# A nanobody against 2-succinyl-6-hydroxy-2,4-cyclohexadiene-1-carboxylate synthase

The binder covers a surface of helices and loops on 2-succinyl-6-hydroxy-2,4-cyclohexadiene-1-carboxylate synthase, where nonpolar side chains lie among several acidic ones. All structures and binding effects here are computed, not measured.

Target sequence: MTAPLSVSHHPGAGRPVVFLHGLASRGRLDWPESEWEAVLGGRPRVVIDLPAHGDSIALGTATTSAVIDAIAASIRAAVGEQEVDLVGYSLGARLAWDVACRPDLAVRRLVLGGLSAGEPFSFVDLPAARASLADGSAPDDPLTGTILGMVSMPGNRPADLLDLIEGLAAEPFVADRSGPSVPVLLIGGVDDGMAAGIDDLAALLADARTRRVPGDHLAALHAPEFRTAVWEFLAD

Starting nanobody: QLQLVESGGGLVQAGGSMRLSCAASRNIPEFAIGWHRQAPGKQRELVAKIYIDFANYADSVKGRFTISRDNTKNTVYLQMNSLKVEDTAVYYCAAATSPKGWDYWGQGTQVTVSS

The two are predicted to dock like this:
Amino acid sequence: MTAPLSVSHHPGAGRPVVFLHGLASRGRLDWPESEWEAVLGGRPRVVIDLPAHGDSIALGTATTSAVIDAIAASIRAAVGEQEVDLVGYSLGARLAWDVACRPDLAVRRLVLGGLSAGEPFSFVDLPAARASLADGSAPDDPLTGTILGMVSMPGNRPADLLDLIEGLAAEPFVADRSGPSVPVLLIGGVDDGMAAGIDDLAALLADARTRRVPGDHLAALHAPEFRTAVWEFLAD
Amino acid sequence: QLQLVESGGGLVQAGGSMRLSCAASRNIPEFAIGWHRQAPGKQRELVAKIYIDFANYADSVKGRFTISRDNTKNTVYLQMNSLKVEDTAVYYCAAATSPKGWDYWGQGTQVTVSS
Repeated sequence: MTAPLSVSHHPGAGRPVVFLHGLASRGRLDWPESEWEAVLGGRPRVVIDLPAHGDSIALGTATTSAVIDAIAASIRAAVGEQEVDLVGYSLGARLAWDVACRPDLAVRRLVLGGLSAGEPFSFVDLPAARASLADGSAPDDPLTGTILGMVSMPGNRPADLLDLIEGLAAEPFVADRSGPSVPVLLIGGVDDGMAAGIDDLAALLADARTRRVPGDHLAALHAPEFRTAVWEFLAD
Repeated sequence: QLQLVESGGGLVQAGGSMRLSCAASRNIPEFAIGWHRQAPGKQRELVAKIYIDFANYADSVKGRFTISRDNTKNTVYLQMNSLKVEDTAVYYCAAATSPKGWDYWGQGTQVTVSS
């Protein structure tokens, strides 16, 4: 296990809810207190900054497995052996899929927002993205250009995030029938091409349902319908 | 197994428009889908690809061709405008699971642009 991740632990009563943010964001941007404090009825919230994001340091040459280990260790440090509900968006959803399968964690219910059926990081042109950081050149590839723009937003550490993307691409997401066995809610924006395959993902899972909400990949996360769907699914 | 079936080819006059379709036998949102063409005596070349909603084009067709995707119909389209005689080729739809190469191919559809 490597260095612990930065966690914002908001105390409360009842079963904790753990939140994993998307690429190039951070916990307080994707899961702001103003949107989430009231939704969960005073339950504890465990909001994690992923490696190389926000207040969490990079994991050196981090593979997906190392990222999953760091997330699991951070959850256990925050809540011990308590059962949790787990919510992830985009990259955080992809990671939450595997976190929910950990035998050293007790996950009751899993929410996967904006989850892609495929692994986009394998298609990123990392040499071009790194060249752009060094010399200002523009990548020809639109996916790479979008990723480069995201990792270069103020407050991000672009070189560290590109290294993370390389590590994630080394162990890509492969959805199959060995995924989470707990109840799952998959949420996708109606205009989110990244989440076009959530019905097919749900069909791989033992106990899953899907919900569509307004918005594209970025807007859907912040739609009131998203929070309503999470509240309804995570109710006791 | 994945099957790709192209349609929409035929004869068109220079300056005209045509839309090709690539129907997939199942939903493949995780695949990059590319349109390739092979003119007589030439090597096959990628002219457009789409991954999710990120489109990429060869310089020879940029601004004239548009690739798009309808996931509700498992279909990828190539809209070809301002067609030139040099666009005459067999057009193939292909799918890839990684950037290393194209794993699945359709049988092709002939596009002939007459002057």

Numbering runs sequentially along each chain and follows no antibody scheme. Mutations are always in the binder, and each variant is built on the best design so far.

## The loops around target F123

The first variant is Y51→N/S98→H/P99→A. In CDR2, Y51 lies against target P120, F123 and L143 and hydrogen-bonds to the E119 backbone. In CDR3, S98 grazes target F123, and P99 rests on S122 and F123. The predicted change in binding is a decrease. N51 keeps only target F123, H98 reaches P172, and A99 adds a backbone hydrogen bond to S122. Losing the aromatic ring probably outweighs these additions.

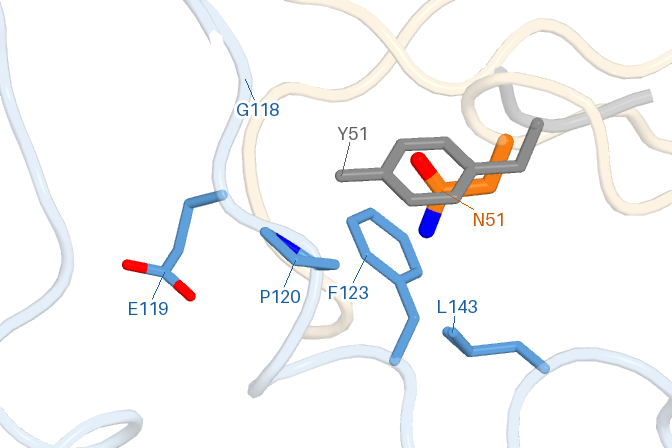
Y51→N beside target P120, F123 and L143, with the old side chain gray, the new one orange and target residues blue. Only one of the repeated predictions is pictured each time, with dashes for its possible hydrogen bonds; a bond that most other predictions lack is treated as absent in the text.

P29→H/T97→K replaces a CDR1 proline resting on target A196 and a CDR3 threonine skimming F123. Against the starting design, the prediction is better, and both mutations carry forward. H29 contacts target A196 and G197 and hydrogen-bonds to D200, while K97 hardly engages. The histidine's bond to the carboxylate is a plausible cause, though the two mutations are not separated.

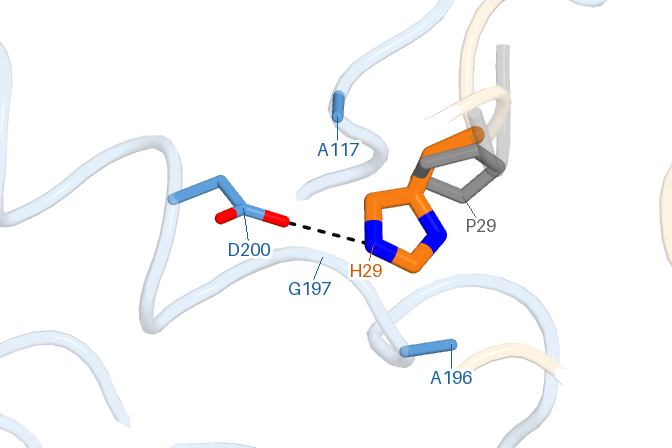
P29→H near target A196, G197 and D200.

Y51→H/I52→F/F54→N alters three CDR2 residues: Y51 on target P120, F123 and L143, I52 on G193 and M194, and F54 on P142, L143 and T146. Introduced into the best design so far, these mutations are predicted to loosen binding greatly. No reliable complex emerges, so disrupted nonpolar packing is only an inference.

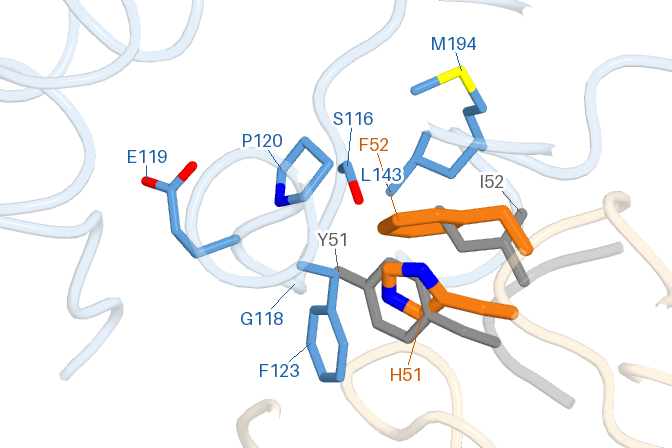
Y51→H/I52→F near target P120, F123, L143 and M194.

In A32→V/P99→V, both original residues touch target F123, A32 from CDR1, and P99 also meets S122. The modelled binder is about on par with the best design so far, which stays. Both valines contact target F123, and V99 makes a backbone hydrogen bond with S122. Valine has the amide hydrogen that proline lacks, but this brings no evident net gain.

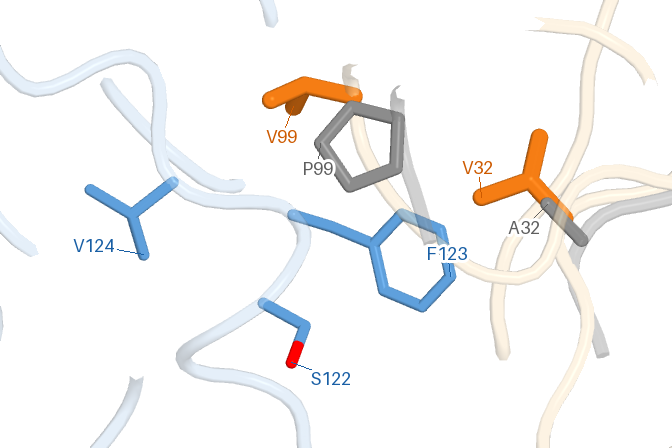
A32→V/P99→V beside target S122, F123 and V124.

## CDR2 and the target's D140–T146 stretch

I52→A/N56→H shortens the side chain on target G193 and M194 and replaces a hydrogen-bond partner of D141. Computed binding decreases. H56 hydrogen-bonds to target D140 and lies along D140 through P142, but A52 scarcely reaches its former partners. The added polar contact may not repay the lost hydrophobic one.

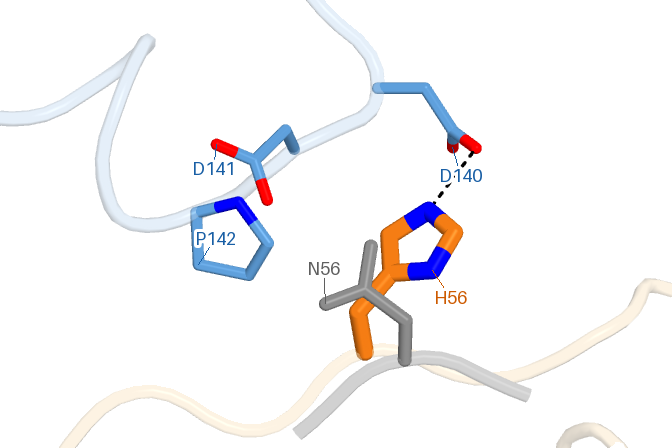
N56→H beside target D140, D141 and P142.

Y51→N/F54→W changes the two aromatics that share target L143, shrinking one and enlarging the other. Relative to the best design so far, the prediction is far worse. The binder cannot be placed with confidence, so its new contacts are unknown. A larger ring at 54 apparently does not make up for removing the one at 51.

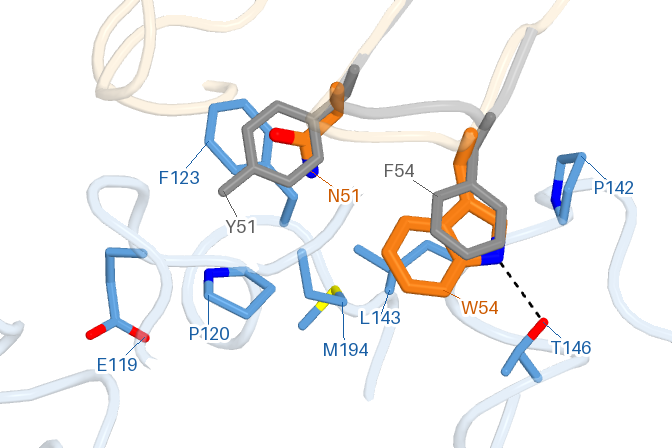
Y51→N/F54→W near target F123, P142, L143 and T146.

N27→Q/Y51→E lengthens a CDR1 residue touching target D200 and puts an acid where tyrosine covers P120, F123 and L143. Built into the best design so far, the pair is predicted to weaken binding sharply. Again there is no dependable structure. A carboxylate would probably be costly to bury on this nonpolar patch, although Q27 may contribute.

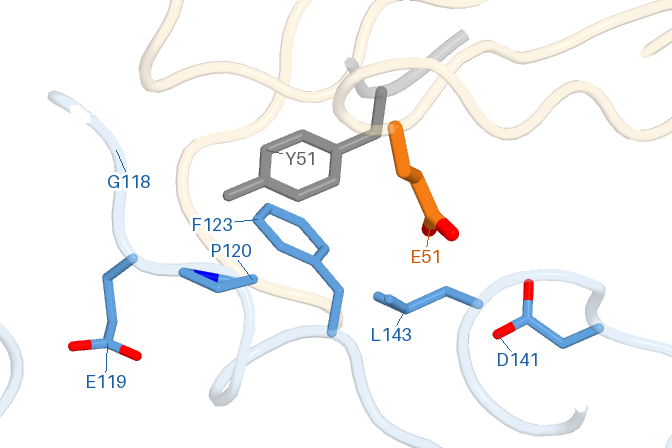
Y51→E near target E119, P120, F123 and L143.

N56→F/S98→Y places rings where N56 hydrogen-bonds to target D141 and S98 brushes F123. The binder is expected to be looser than the best design so far. F56 loses the bond and only skims target D140 and P142, while Y98 reaches P172. The acidic loop may offer little to a phenyl ring.

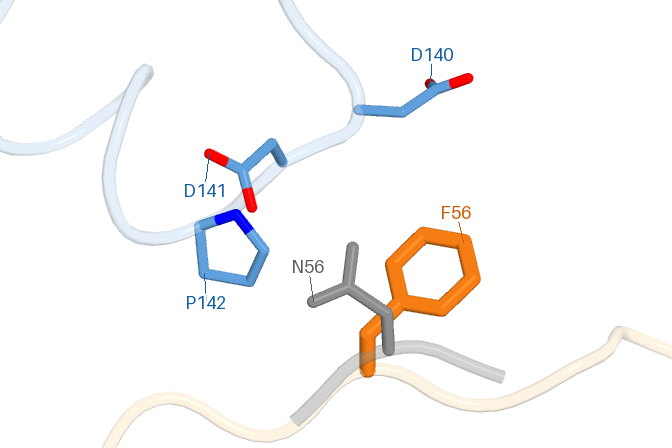
N56→F beside target D140, D141 and P142.

## CDR3 and the neighbouring loops

H29→N/K97→R/P99→R alters H29, which meets target A196, G197 and D200, K97, which grazes F123, and P99, which rests on S122 and F123. The predicted change in binding is a large increase, and all three mutations carry forward. R99 pairs backbones with target S122, extends along F123 and V124, and forms a salt bridge with D125. N29 and R97 make only faint contacts, so R99 is the likeliest contributor, though this variant alone cannot establish that.

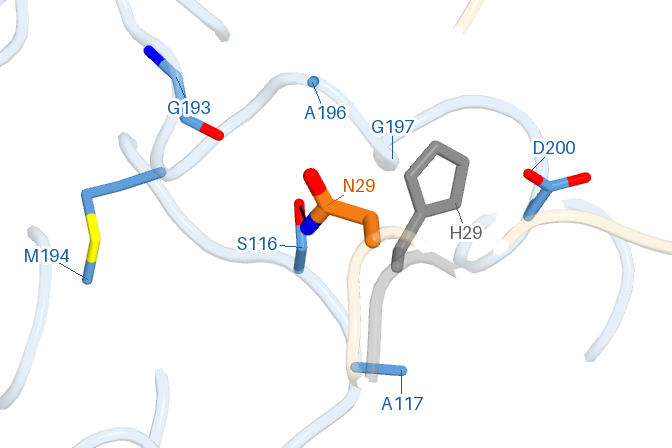
H29→N near target A196, G197 and D200.

Y51→A/R99→Y removes the ring on target P120, F123 and L143 along with the charge paired with D125. Against the best design so far, the computed result is far worse. A51 retains only target F123. Y99 keeps the backbone bond and reaches target P127 but cannot form the salt bridge. Either loss could matter.

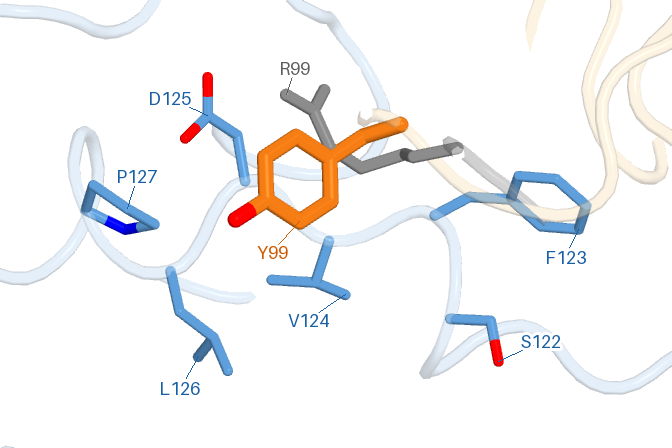
R99→Y along target S122, F123, D125 and P127.

E30→I/F54→L changes a CDR1 glutamate lightly touching target A117, G118 and F123, and the ring on P142, L143 and T146. Placed in the best design so far, the mutations loosen predicted binding. I30 settles against target A117 and G118, while L54 loses T146. Leucine may cover this surface less fully than phenylalanine.

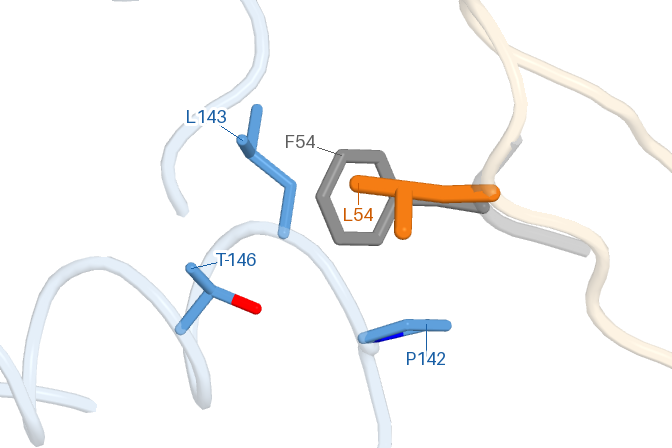
F54→L beside target P142, L143 and T146.

In N29→Q/E30→N/R99→H, the two original CDR1 residues make light contacts around target A117, and R99 pairs with D125. The modelled binder is much looser than the best design so far. Q29 and N30 hydrogen-bond to the target backbone at G197 and G118 respectively, but H99 loses V124 and D125. Histidine, shorter and mostly neutral, seems a poor substitute for arginine.

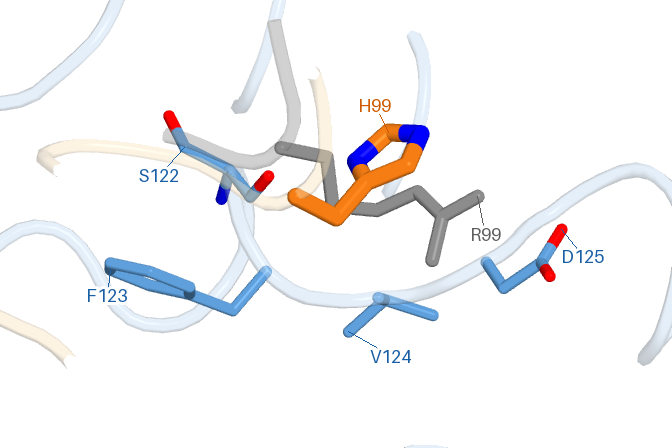
R99→H beside target S122, F123, V124 and D125.

A55→R/R99→W replaces a CDR2 alanine at the edge of target P142 and the arginine spanning S122 to D125. Predicted binding drops steeply. R55 remains peripheral, and W99 touches target F123 and D125 without a salt bridge. This suggests that bulk beside the aspartate cannot replace charge.

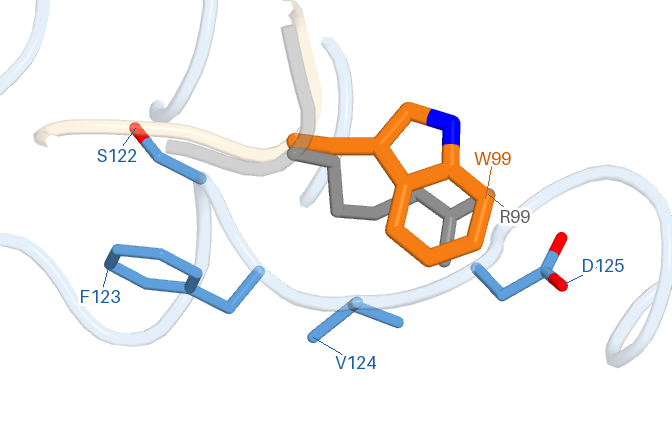
R99→W beside target S122, F123, V124 and D125.

## From target L143 across to D200

Y51→N/F54→M exchanges the rings covering target P120, F123, P142, L143 and T146. Compared with the best design so far, the prediction is far worse. M54 keeps all three of phenylalanine's partners, whereas N51 loses target P120 and L143. That points toward the missing tyrosine, without clearing the methionine.

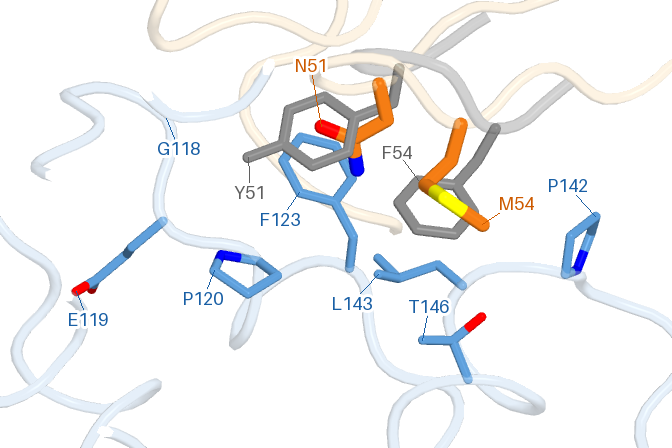
Y51→N/F54→M near target P120, F123, L143 and T146.

N29→K/I52→W changes an asparagine lying loosely by target A196 and G197 and the isoleucine on G193 and M194. Added to the best design so far, the pair is predicted to loosen binding greatly. Yet K29 forms a salt bridge with target D200, and W52 contacts S116, G118, P120 and M194. Binder N27 loses its contact with target D200, but the contacts do not readily explain so large a fall.

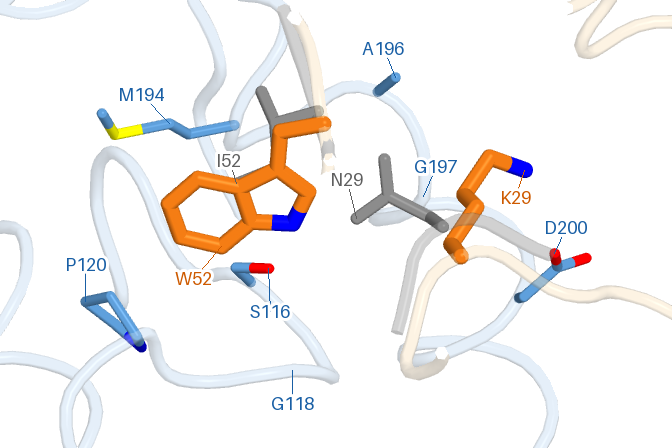
N29→K/I52→W near target G118, P120, M194 and D200.

N29→W/A32→M/R99→K alters that same loosely held asparagine, the alanine on target F123, and the arginine paired with D125. The binder is expected to be looser than the best design so far. W29 hydrogen-bonds to target D200, M32 stays on F123, and K99 keeps the salt bridge but loses V124. Binder Y51 also loses target L143, so poorer packing may be responsible.

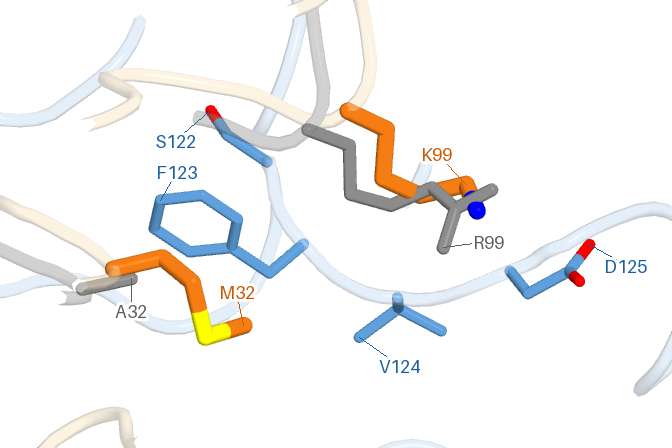
A32→M/R99→K beside target S122, F123, V124 and D125.

N29→H/R97→K replaces two lightly engaged residues, N29 near target A196 and G197, and R97 near S122 and F123. Computed binding increases, and both mutations are kept. H29 lies against target G197 and hydrogen-bonds to D200, while K97 stays marginal. The restored bond is the likelier cause, although the two again change together.

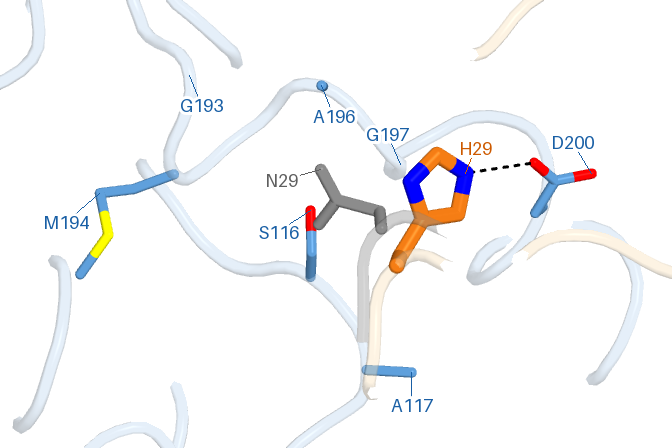
N29→H near target A196, G197 and D200.

## The whole interface

The best design overall is the start with P29→H/T97→K/P99→R. Its interface is confidently modelled, and it is predicted to bind far better than the start. It differs from the earlier P29→H/T97→K variant only at position 99, which ties the large predicted gain between them to the arginine.

Final nanobody: QLQLVESGGGLVQAGGSMRLSCAASRNIHEFAIGWHRQAPGKQRELVAKIYIDFANYADSVKGRFTISRDNTKNTVYLQMNSLKVEDTAVYYCAAAKSRKGWDYWGQGTQVTVSS

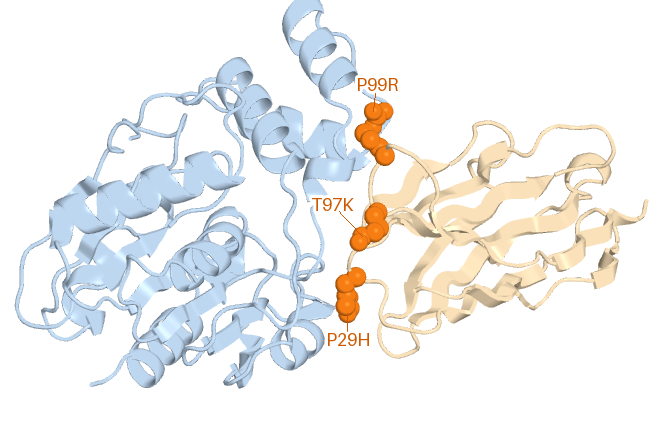
The final complex, with the target pale blue, the binder pale orange and side chains that differ from the start as orange spheres.

The predictions favor a nonpolar centre supplied by CDR2: aromatic Y51 on target P120, F123 and L143, branched I52 on G193 and M194, and aromatic F54 on P142, L143 and T146. Alanine suffices at binder position 32.

Around that centre they favor partners for the target's aspartates. Binder position 99 is best served by arginine, which combines a long contact surface with a charge that reaches target D125. Histidine at 29, accompanied by lysine at 97, supplies a hydrogen bond to target D200, and binder K49 pairs with target D141 in the final model.

The predictions disfavor small or polar residues at 51, resizing 52, replacing F54, rings at 56 or 98, and giving up R99, though each of these was tested only alongside other mutations. Extra contacts at the rim do not rescue predicted binding in any variant that thins the central packing or loses the salt bridge to target D125.